# Designing a minibinder against SecB

The target is the bacterial protein-export chaperone SecB: MAENEVQVALQRIYVKDVSFESPNPVDSFSQQWKPQINVEMQTKNRLVADSVYEVSLEMTITAKNNDKSAFVIEVEQAGIFTIKGLEGEQLNRLIGTFCLNILFPYLRETVDSLCLKGSFPPLVLAPINFDQLYDQRGQKEEGQ

The starting binder is a 71-residue miniprotein: GEEEEEQQLVQLLQQEAIQIVLLKVQNGADEGVYTPREVNPYYEIEVEAEAEIVDPNTLKLEVEVEVTRLN

Here is the predicted structure of the unmutated complex.
Amino acid sequence: MAENEVQVALQRIYVKDVSFESPNPVDSFSQQWKPQINVEMQTKNRLVADSVYEVSLEMTITAKNNDKSAFVIEVEQAGIFTIKGLEGEQLNRLIGTFCLNILFPYLRETVDSLCLKGSFPPLVLAPINFDQLYDQRGQKEEGQ
Amino acid sequence: GEEEEEQQLVQLLQQEAIQIVLLKVQNGADEGVYTPREVNPYYEIEVEAEAEIVDPNTLKLEVEVEVTRLN
Repeated sequence: MAENEVQVALQRIYVKDVSFESPNPVDSFSQQWKPQINVEMQTKNRLVADSVYEVSLEMTITAKNNDKSAFVIEVEQAGIFTIKGLEGEQLNRLIGTFCLNILFPYLRETVDSLCLKGSFPPLVLAPINFDQLYDQRGQKEEGQ
Repeated sequence: GEEEEEQQLVQLLQQEAIQIVLLKVQNGADEGVYTPREVNPYYEIEVEAEAEIVDPNTLKLEVEVEVTRLN
């Protein structure tokens, strides 16, 4: 039976939550753009049905320019994945690598689109290799 | 113009800084720090970026820009 191996299927990709605020646009546009940008990216997942997981990648971005808030962006990019044949650490790895590698480009596009809609330069985050990040975190914690 | 050229350079340095600190963290650094700069007779642009994996599910990135006018 060939299908008794690991099976992973993307069922749906969607933005679960999104917000954009530009509290001081006149100040932002009348001054030189030299912002302090803070990005926090978090992952989470949950079992929503037998072998079906919602995986999400959430990003919060704040930009301050001349000590005033320029914008705040929050995006939760999610996907529904059917994952069979994996448990424990192997499942956590697949979610933390394969799933996030799929979600990140969509998240990045949404963030940049929101920046542009606010008349701000796009952030254009560099690609992230989630396989390498996962190896560093998992190996560091176990090799303790 | 000249103001637009300065702004383009700022954005280029920001993108470079972000790329480098993310690569450092991906390659095993506990924290990635990188501070590119551009200097000419009229101004200095300095960008400081820092990235950190704070736990298995959280990545933080900070980028700051400084522009100093020169005499």

The site has three parts. An exposed target strand, Q36 to T43, pairs with the binder's strand 4. Target residues P121 to N129, mostly loop, lie against the binder's helix 1, which also reaches target Q32 and W33. A target helix carrying L133 and R137 meets the binder's strand 3 and the following loop.

Nothing here is measured: all structures and effects on binding are model predictions. Each trial is compared with the reference, the best design so far.

## Helix 1 and the paired strand

Trial 1 changes Q to M at position 26 and P to I at position 56. Binder Q26 packs against target I128, N129 and L133 and hydrogen-bonds to the N129 backbone; P56 rests on target R137. With these mutations applied, predicted binding is greatly reduced. I56 adds a backbone hydrogen bond to R137, but M26 loses I128 and the bond to N129. Methionine has no side-chain amide, which may contribute.

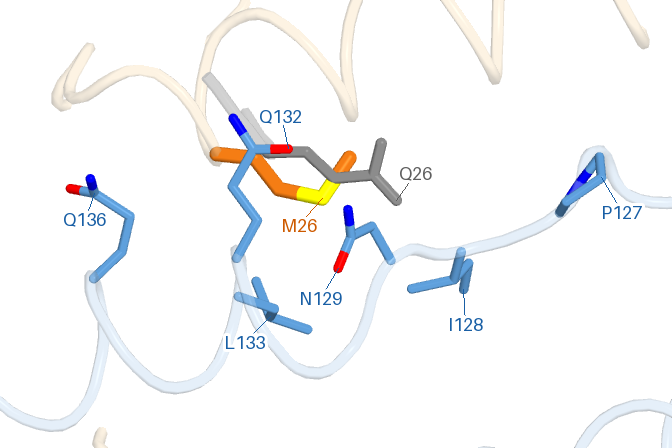
Q to M at position 26 near target I128, N129 and L133, with the old side chain gray, the new one orange and target residues blue. These views use one predicted model apiece and draw its polar contacts as dashes; the text counts only contacts that most of the models share.

Trial 2 pairs Q to M at position 26 with L to I at position 61, where leucine packs on target V39 and shares backbone hydrogen bonding with it. The predicted consequence is much weaker binding. The model cannot place this variant reliably, so contacts offer no explanation.

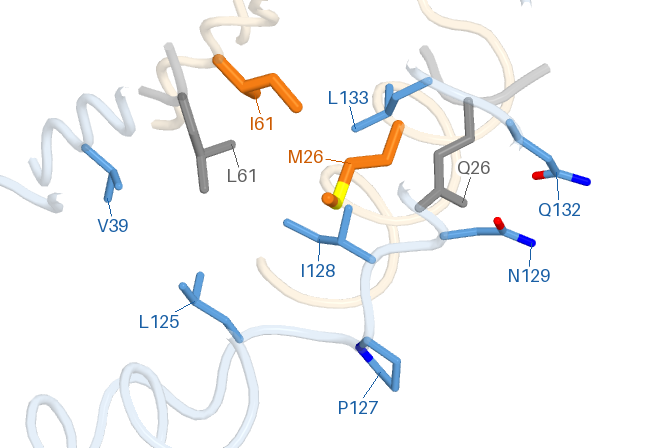
Q to M at position 26 and L to I at position 61, overlaid on the reference pose near target N129 and V39.

Trial 3 changes Q to F at position 26, beside target N129, and L to Q at position 59, which pairs with and packs on target M41. The variant sharply reduces modelled binding. Its placement is uncertain, but exchanging polar and hydrophobic character could be costly at either position.

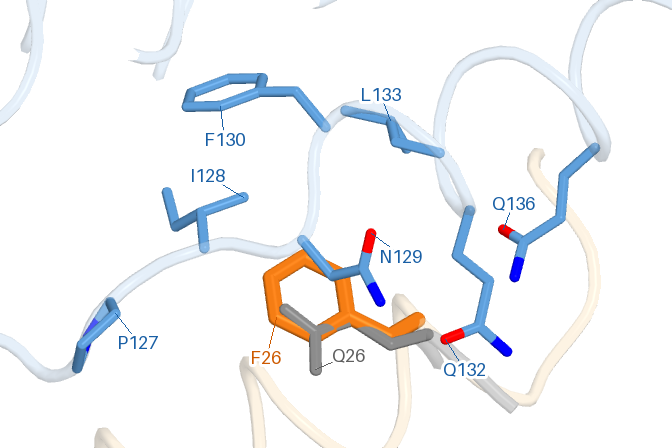
Q to F at position 26 near target I128, N129 and L133.

Trial 4 changes I to M at position 18 and E to P at position 64. Binder I18 grazes target L123 and L125; E64 lies against target Q36. The model suggests lower affinity than before. M18 still only brushes the loop, and binder E62 loses its hydrogen bond to Q36. P64 keeps its packing, though proline generally suits strands poorly.

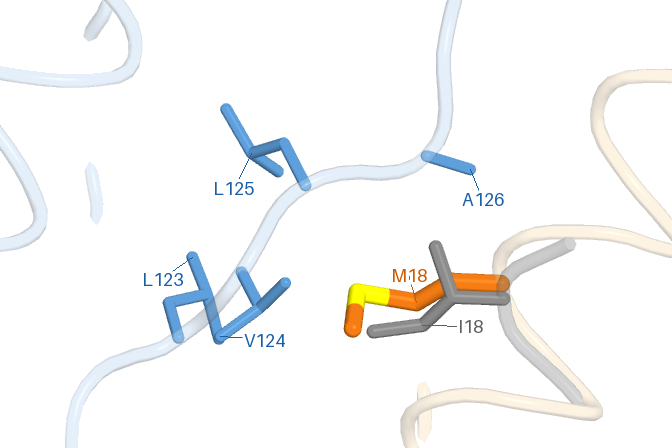
I to M at position 18 beside target L123 to A126.

## Along the strand and at both ends of the site

Trial 5 changes Q to N at position 7, which packs on target W33, and K to H at position 60, which packs on target E40. Calculations indicate that the pair strongly disfavors complex formation. No dependable pose emerges; both new side chains have less reach, but the cause is unresolved.

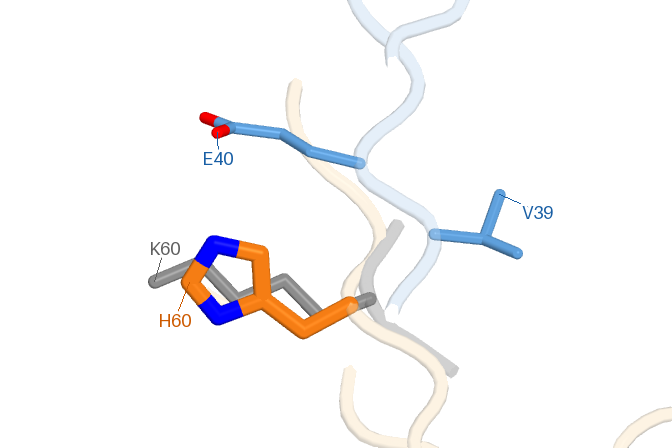
K to H at position 60 beside target V39 and E40.

Trial 6 changes I to Q at position 53 and N to H at position 57. Binder I53 packs on target L133 and R137, while N57 hydrogen-bonds to target T43 through backbone and side chain. The predicted outcome is a large loss of binding. Without a trustworthy pose, poorer hydrophobic packing and a disturbed end to the strand pairing are only guesses.

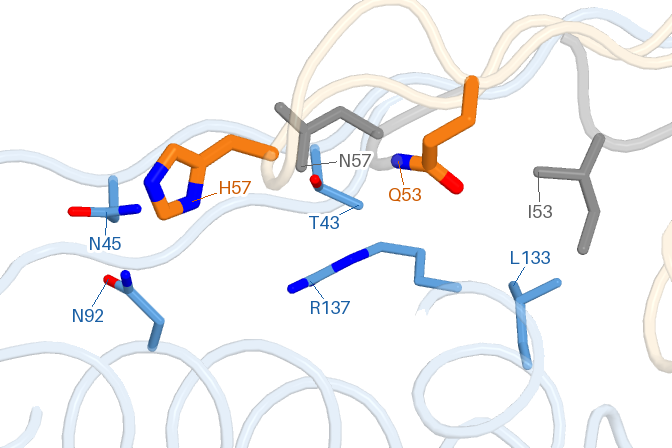
I to Q at position 53 and N to H at position 57 near target L133, R137 and T43.

Trial 7 changes L to F at position 22, lightly touching target A126 and I128, and L to V at position 59, against target M41. With both applied, binding is expected to fall steeply. The complex is again poorly defined. Phenylalanine might crowd the loop, or valine might fall short of M41.

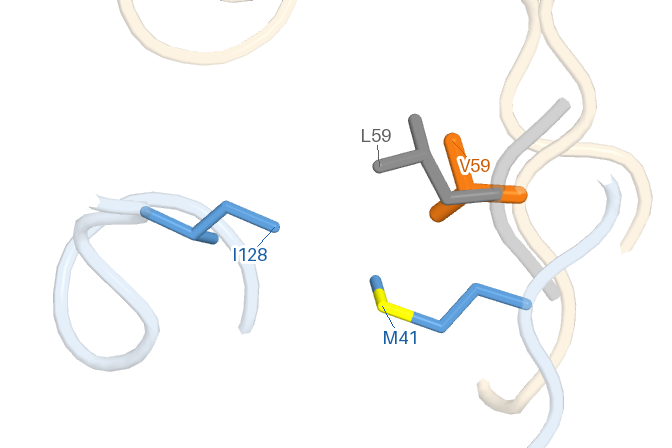
L to V at position 59 near target M41 and I128.

Trial 8 changes K to V at position 60 and L to I at position 61, which contact target E40 and V39 respectively. The predicted consequence is stronger binding, and this variant becomes the reference. V60 barely meets the target, and I61 keeps its backbone pairing but loses its packing on V39. Binder E62 switches its hydrogen bond from target Q36 to N38, Q11 bonds to the target P122 backbone, and I53 reaches target K140. Valine and isoleucine branch at the beta carbon and favor strands, so they may steady the pairing. The same isoleucine appears in trial 2, making its partner there, M26, the likelier problem.

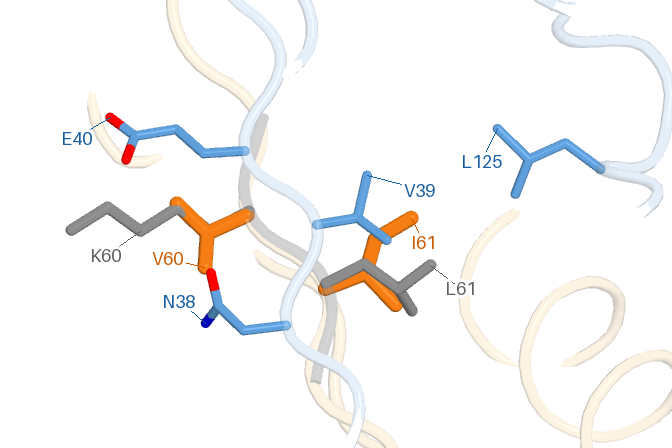
K to V at position 60 and L to I at position 61 opposite target N38, V39 and E40.

## Around the target's helix

Trial 9 applies Q to M at position 26 and P to I at position 56 to the new reference. Here Q26 bonds to the target N129 backbone and packs on target N129, Q132 and L133; P56 touches target R137 and E141. The variant reduces predicted binding. The binder shifts, M26 settles against target M41, L125 and I128, and I56 makes little contact. Helix 1 trades its hydrogen bonds to target Q32 and P122 for different ones. The new hydrophobic packing apparently does not repay the rearrangement.

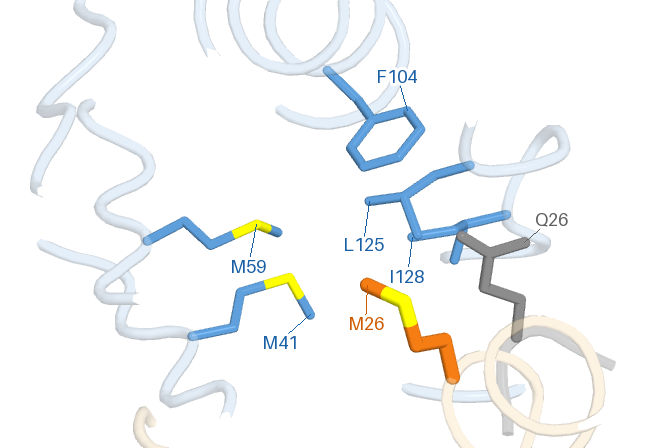
Q to M at position 26 near target M41, L125 and I128, with the reference overlaid on the variant's pose.

Trial 10 changes E to F at position 52, salt-bridged to target K140, and L to F at position 59, packed on target M41. The model suggests far lower affinity. F59 keeps M41 and adds target L133, but F52 finds no lasting partner, and binder E6, Q11 and Q15 lose contacts at the other end of the site. The missing charge pair or the bulk at 59 could be responsible.

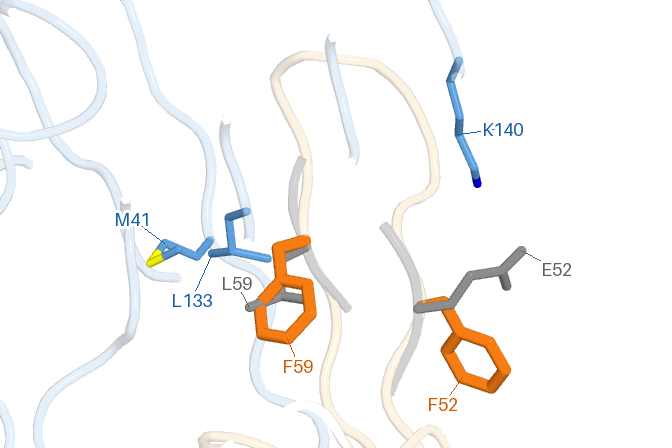
E to F at position 52 and L to F at position 59 near target K140, M41 and L133.

Trial 11 changes Q to E at position 14 and I to V at position 53. Binder Q14 grazes target P35, I37 and L123; I53 packs on target L133, Q136 and K140. Calculations indicate that complex formation is strongly disfavored. V53 keeps only a backbone hydrogen bond to K140, E14 packs on target W33, and the same helix 1 contacts disappear. Valine may be too short, and a charge may sit badly among the hydrophobic residues near 14.

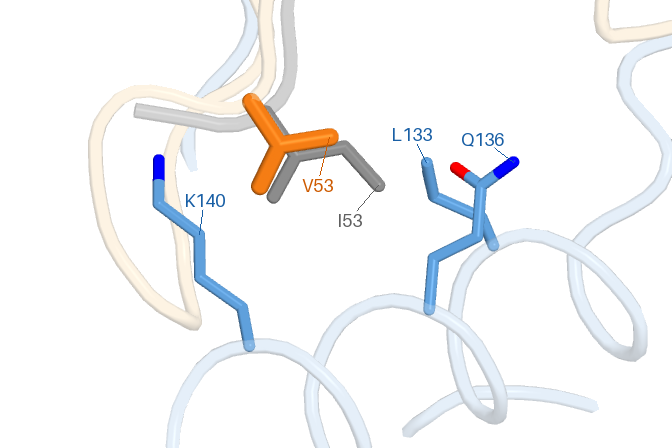
I to V at position 53 beside target L133, Q136 and K140.

Trial 12 changes Q to N at position 26, bonded to target N129, and E to D at position 64, bonded to target Q36. The computed outcome is a large loss of binding. N26 retains its hydrogen bond but no longer packs on target Q132 or L133. D64 loses its bond, and binder E66 loses a salt bridge to target K34. Both mutations keep the functional group and shorten the side chain, suggesting that reach matters.

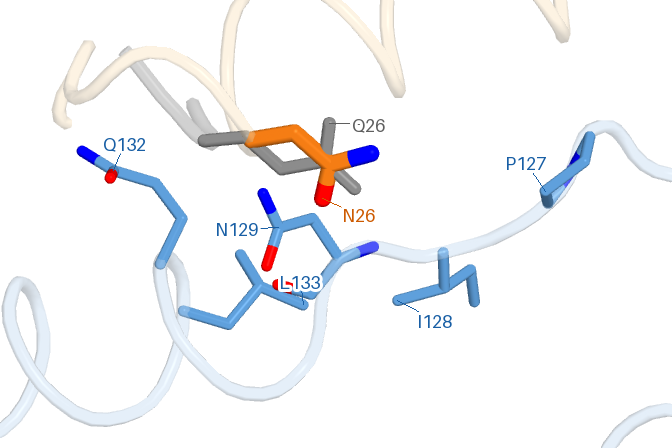
Q to N at position 26 near target I128, N129, Q132 and L133.

## The target's loops and the binder's turn

Trial 13 changes Q to I at position 14, in light contact with target P35, I37 and L123, and E to N at position 62, hydrogen-bonded to target N38. With these mutations applied, predicted binding is greatly enhanced, and the variant becomes the reference. I14 packs on P35 and I37, binder V65 gains packing on target K34 and P35, and N62 keeps the bond to N38. Isoleucine plausibly covers a hydrophobic patch that glutamine suits less well, though this trial cannot divide the credit.

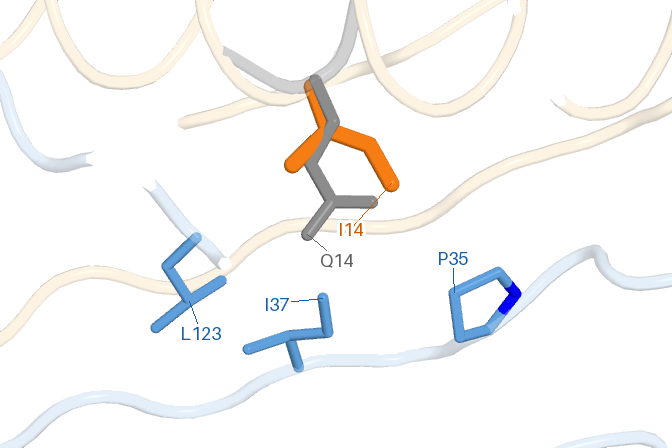
Q to I at position 14 beside target P35, I37 and L123.

Trial 14 changes Q to W at position 11 and V to G at position 67. Binder Q11 packs on target P121 and bonds to the P122 backbone; V67 rests on target Q32. The predicted consequence is weaker binding. W11 spreads across target W33, I37, F71, P121 and L123 but gives up the hydrogen bond. G67 trades its packing for a backbone bond to target K34 and may loosen the strand, so the tryptophan's own effect is unknown.

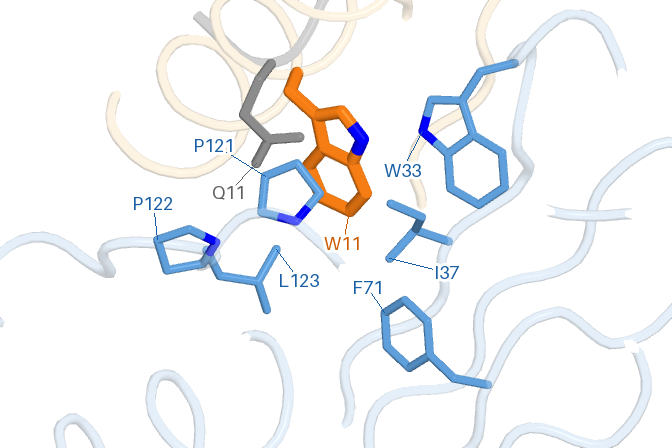
Q to W at position 11 among target W33, I37, F71, P121 and L123.

Trial 15 changes V to P at position 54, which has no persistent target contact, and P to E at position 56, which touches target E141 and bonds through its backbone to target R137. The variant does essentially nothing to predicted binding and is not kept. P54 stays clear of the target, while E56 packs on R137 and preserves the backbone bond, which probably needs no particular side chain.

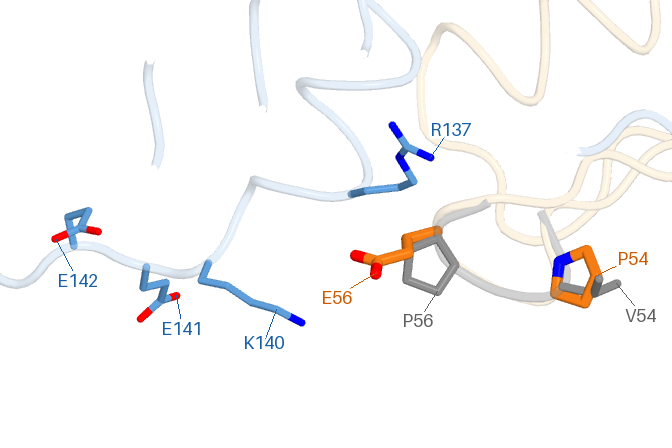
V to P at position 54 and P to E at position 56 near target R137, K140 and E141.

## The end of helix 1 and the strand edge

Trial 16 changes Q to N at position 26, now bonded to target N129 and Q136, and V to E at position 63, whose backbone pairs with target I37. The model suggests much lower affinity and gives no reliable pose. Besides the shorter amide, glutamate could be at fault, since it favors strands less than valine does.

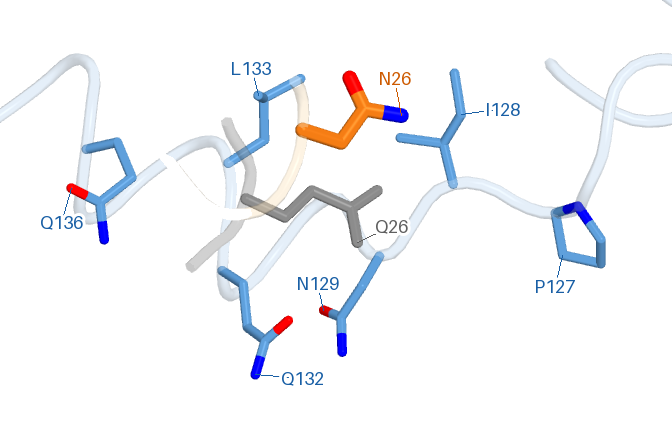
Q to N at position 26, overlaid on the reference pose near target N129, L133 and Q136.

Trial 17 combines Q to M at position 26, beside target N129, with T to L at position 35, a loop residue without steady target contact. Calculations indicate that this strongly disfavors complex formation. M26 again moves to target L125 and I128, the binder shifts, and I14 loses target I37. L35 remains off the interface, so suspicion falls on methionine, although an effect on the binder's fold is possible.

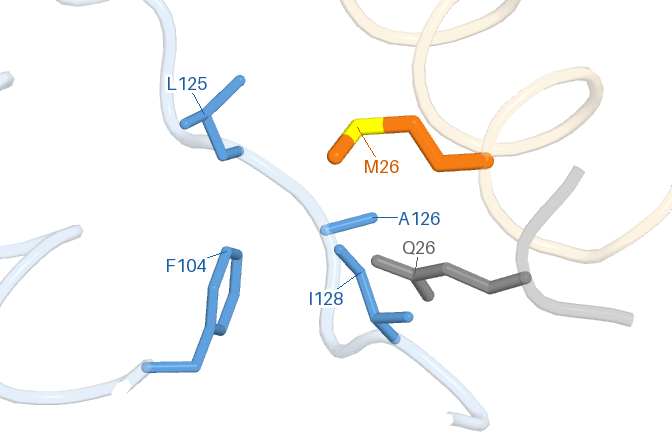
Q to M at position 26 near target L125 and I128, with the reference overlaid on the variant's pose.

Trial 18 changes D to L at position 30, which brushes target K140, and V to F at position 65, which packs on target K34 and P35 and pairs with the P35 backbone. The predicted outcome is a large loss of binding. L30 only grazes target Q136. F65 keeps the packing but loses the backbone bond, and binder V67 leaves target Q32. The ring may pry this end of the strand away.

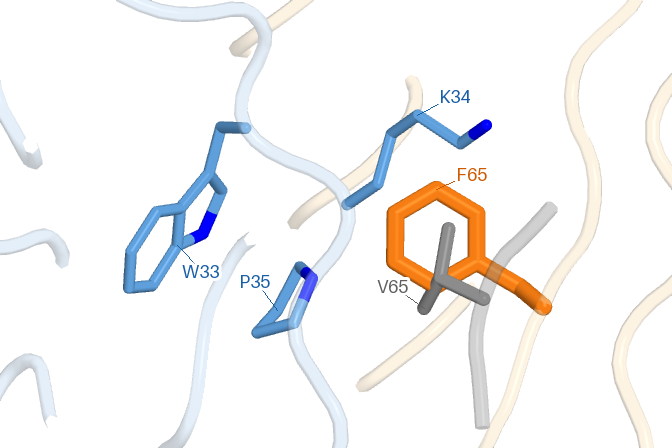
V to F at position 65 beside target W33, K34 and P35.

Trial 19 changes P to D at position 56, next to target R137 and E141, and N back to E at position 62, bonded to target N38. With both applied, predicted binding is maintained, and the reference stays. D56 keeps the backbone bond to R137, while E62 barely contacts N38. Unless D56 masks a loss, asparagine at 62 is dispensable, which points to I14 as the main contributor in trial 13.

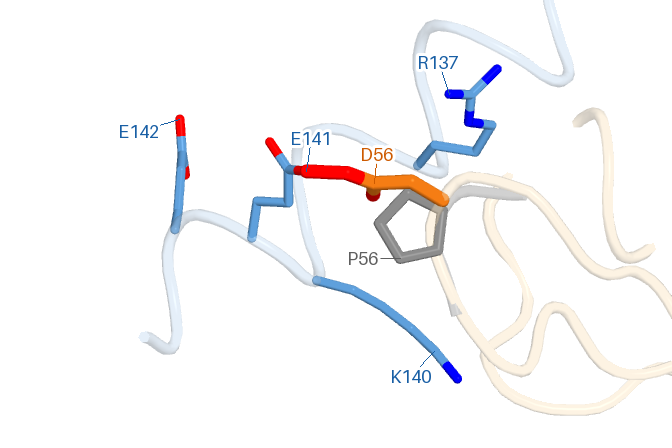
P to D at position 56 near target R137, K140 and E141.

## The interface as a whole

The best design comes from trial 13 and carries Q to I at position 14, K to V at 60, L to I at 61 and E to N at 62. It is predicted to bind far better than the start, with a confidently modelled interface.

Its sequence is: GEEEEEQQLVQLLIQEAIQIVLLKVQNGADEGVYTPREVNPYYEIEVEAEAEIVDPNTLVINVEVEVTRLN

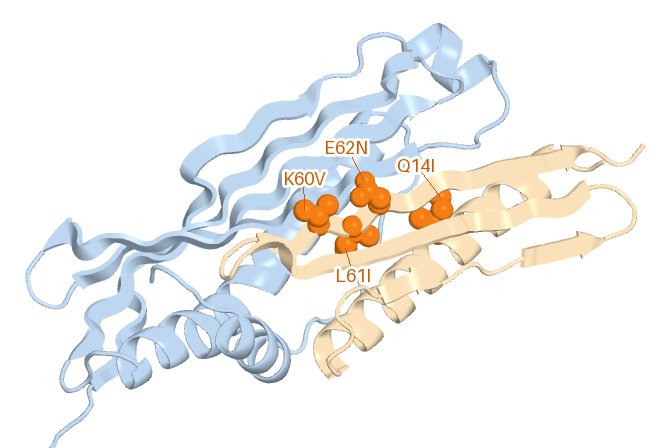
The final complex, with the target pale blue, the binder pale orange and the mutated side chains as orange spheres.

Every trial changes two residues, so preferences at single positions are inferences. The predictions favor a continuous strand pairing, with binder N57, L59, I61, V63 and V65 opposite target T43, M41, V39, I37 and P35. They favor beta-branched residues at 60 and 61 together, leucine at 59 and valine at 63 and 65. Variants with proline, glycine or an aromatic ring in this strand all fare worse.

On helix 1, the predictions favor an aliphatic side chain at 14 against target P35 and I37, and glutamine at 26, where its amide bonds to the target N129 backbone. Every variant with methionine, phenylalanine or asparagine at 26 has weaker predicted binding. Binder I53 appears well sized for target L133, whereas position 56 accepts acidic residues and 62 accepts asparagine or glutamate. The modelled interface favors filling the patch beside position 14, while avoiding added bulk or hydrophobicity that costs existing hydrogen bonds.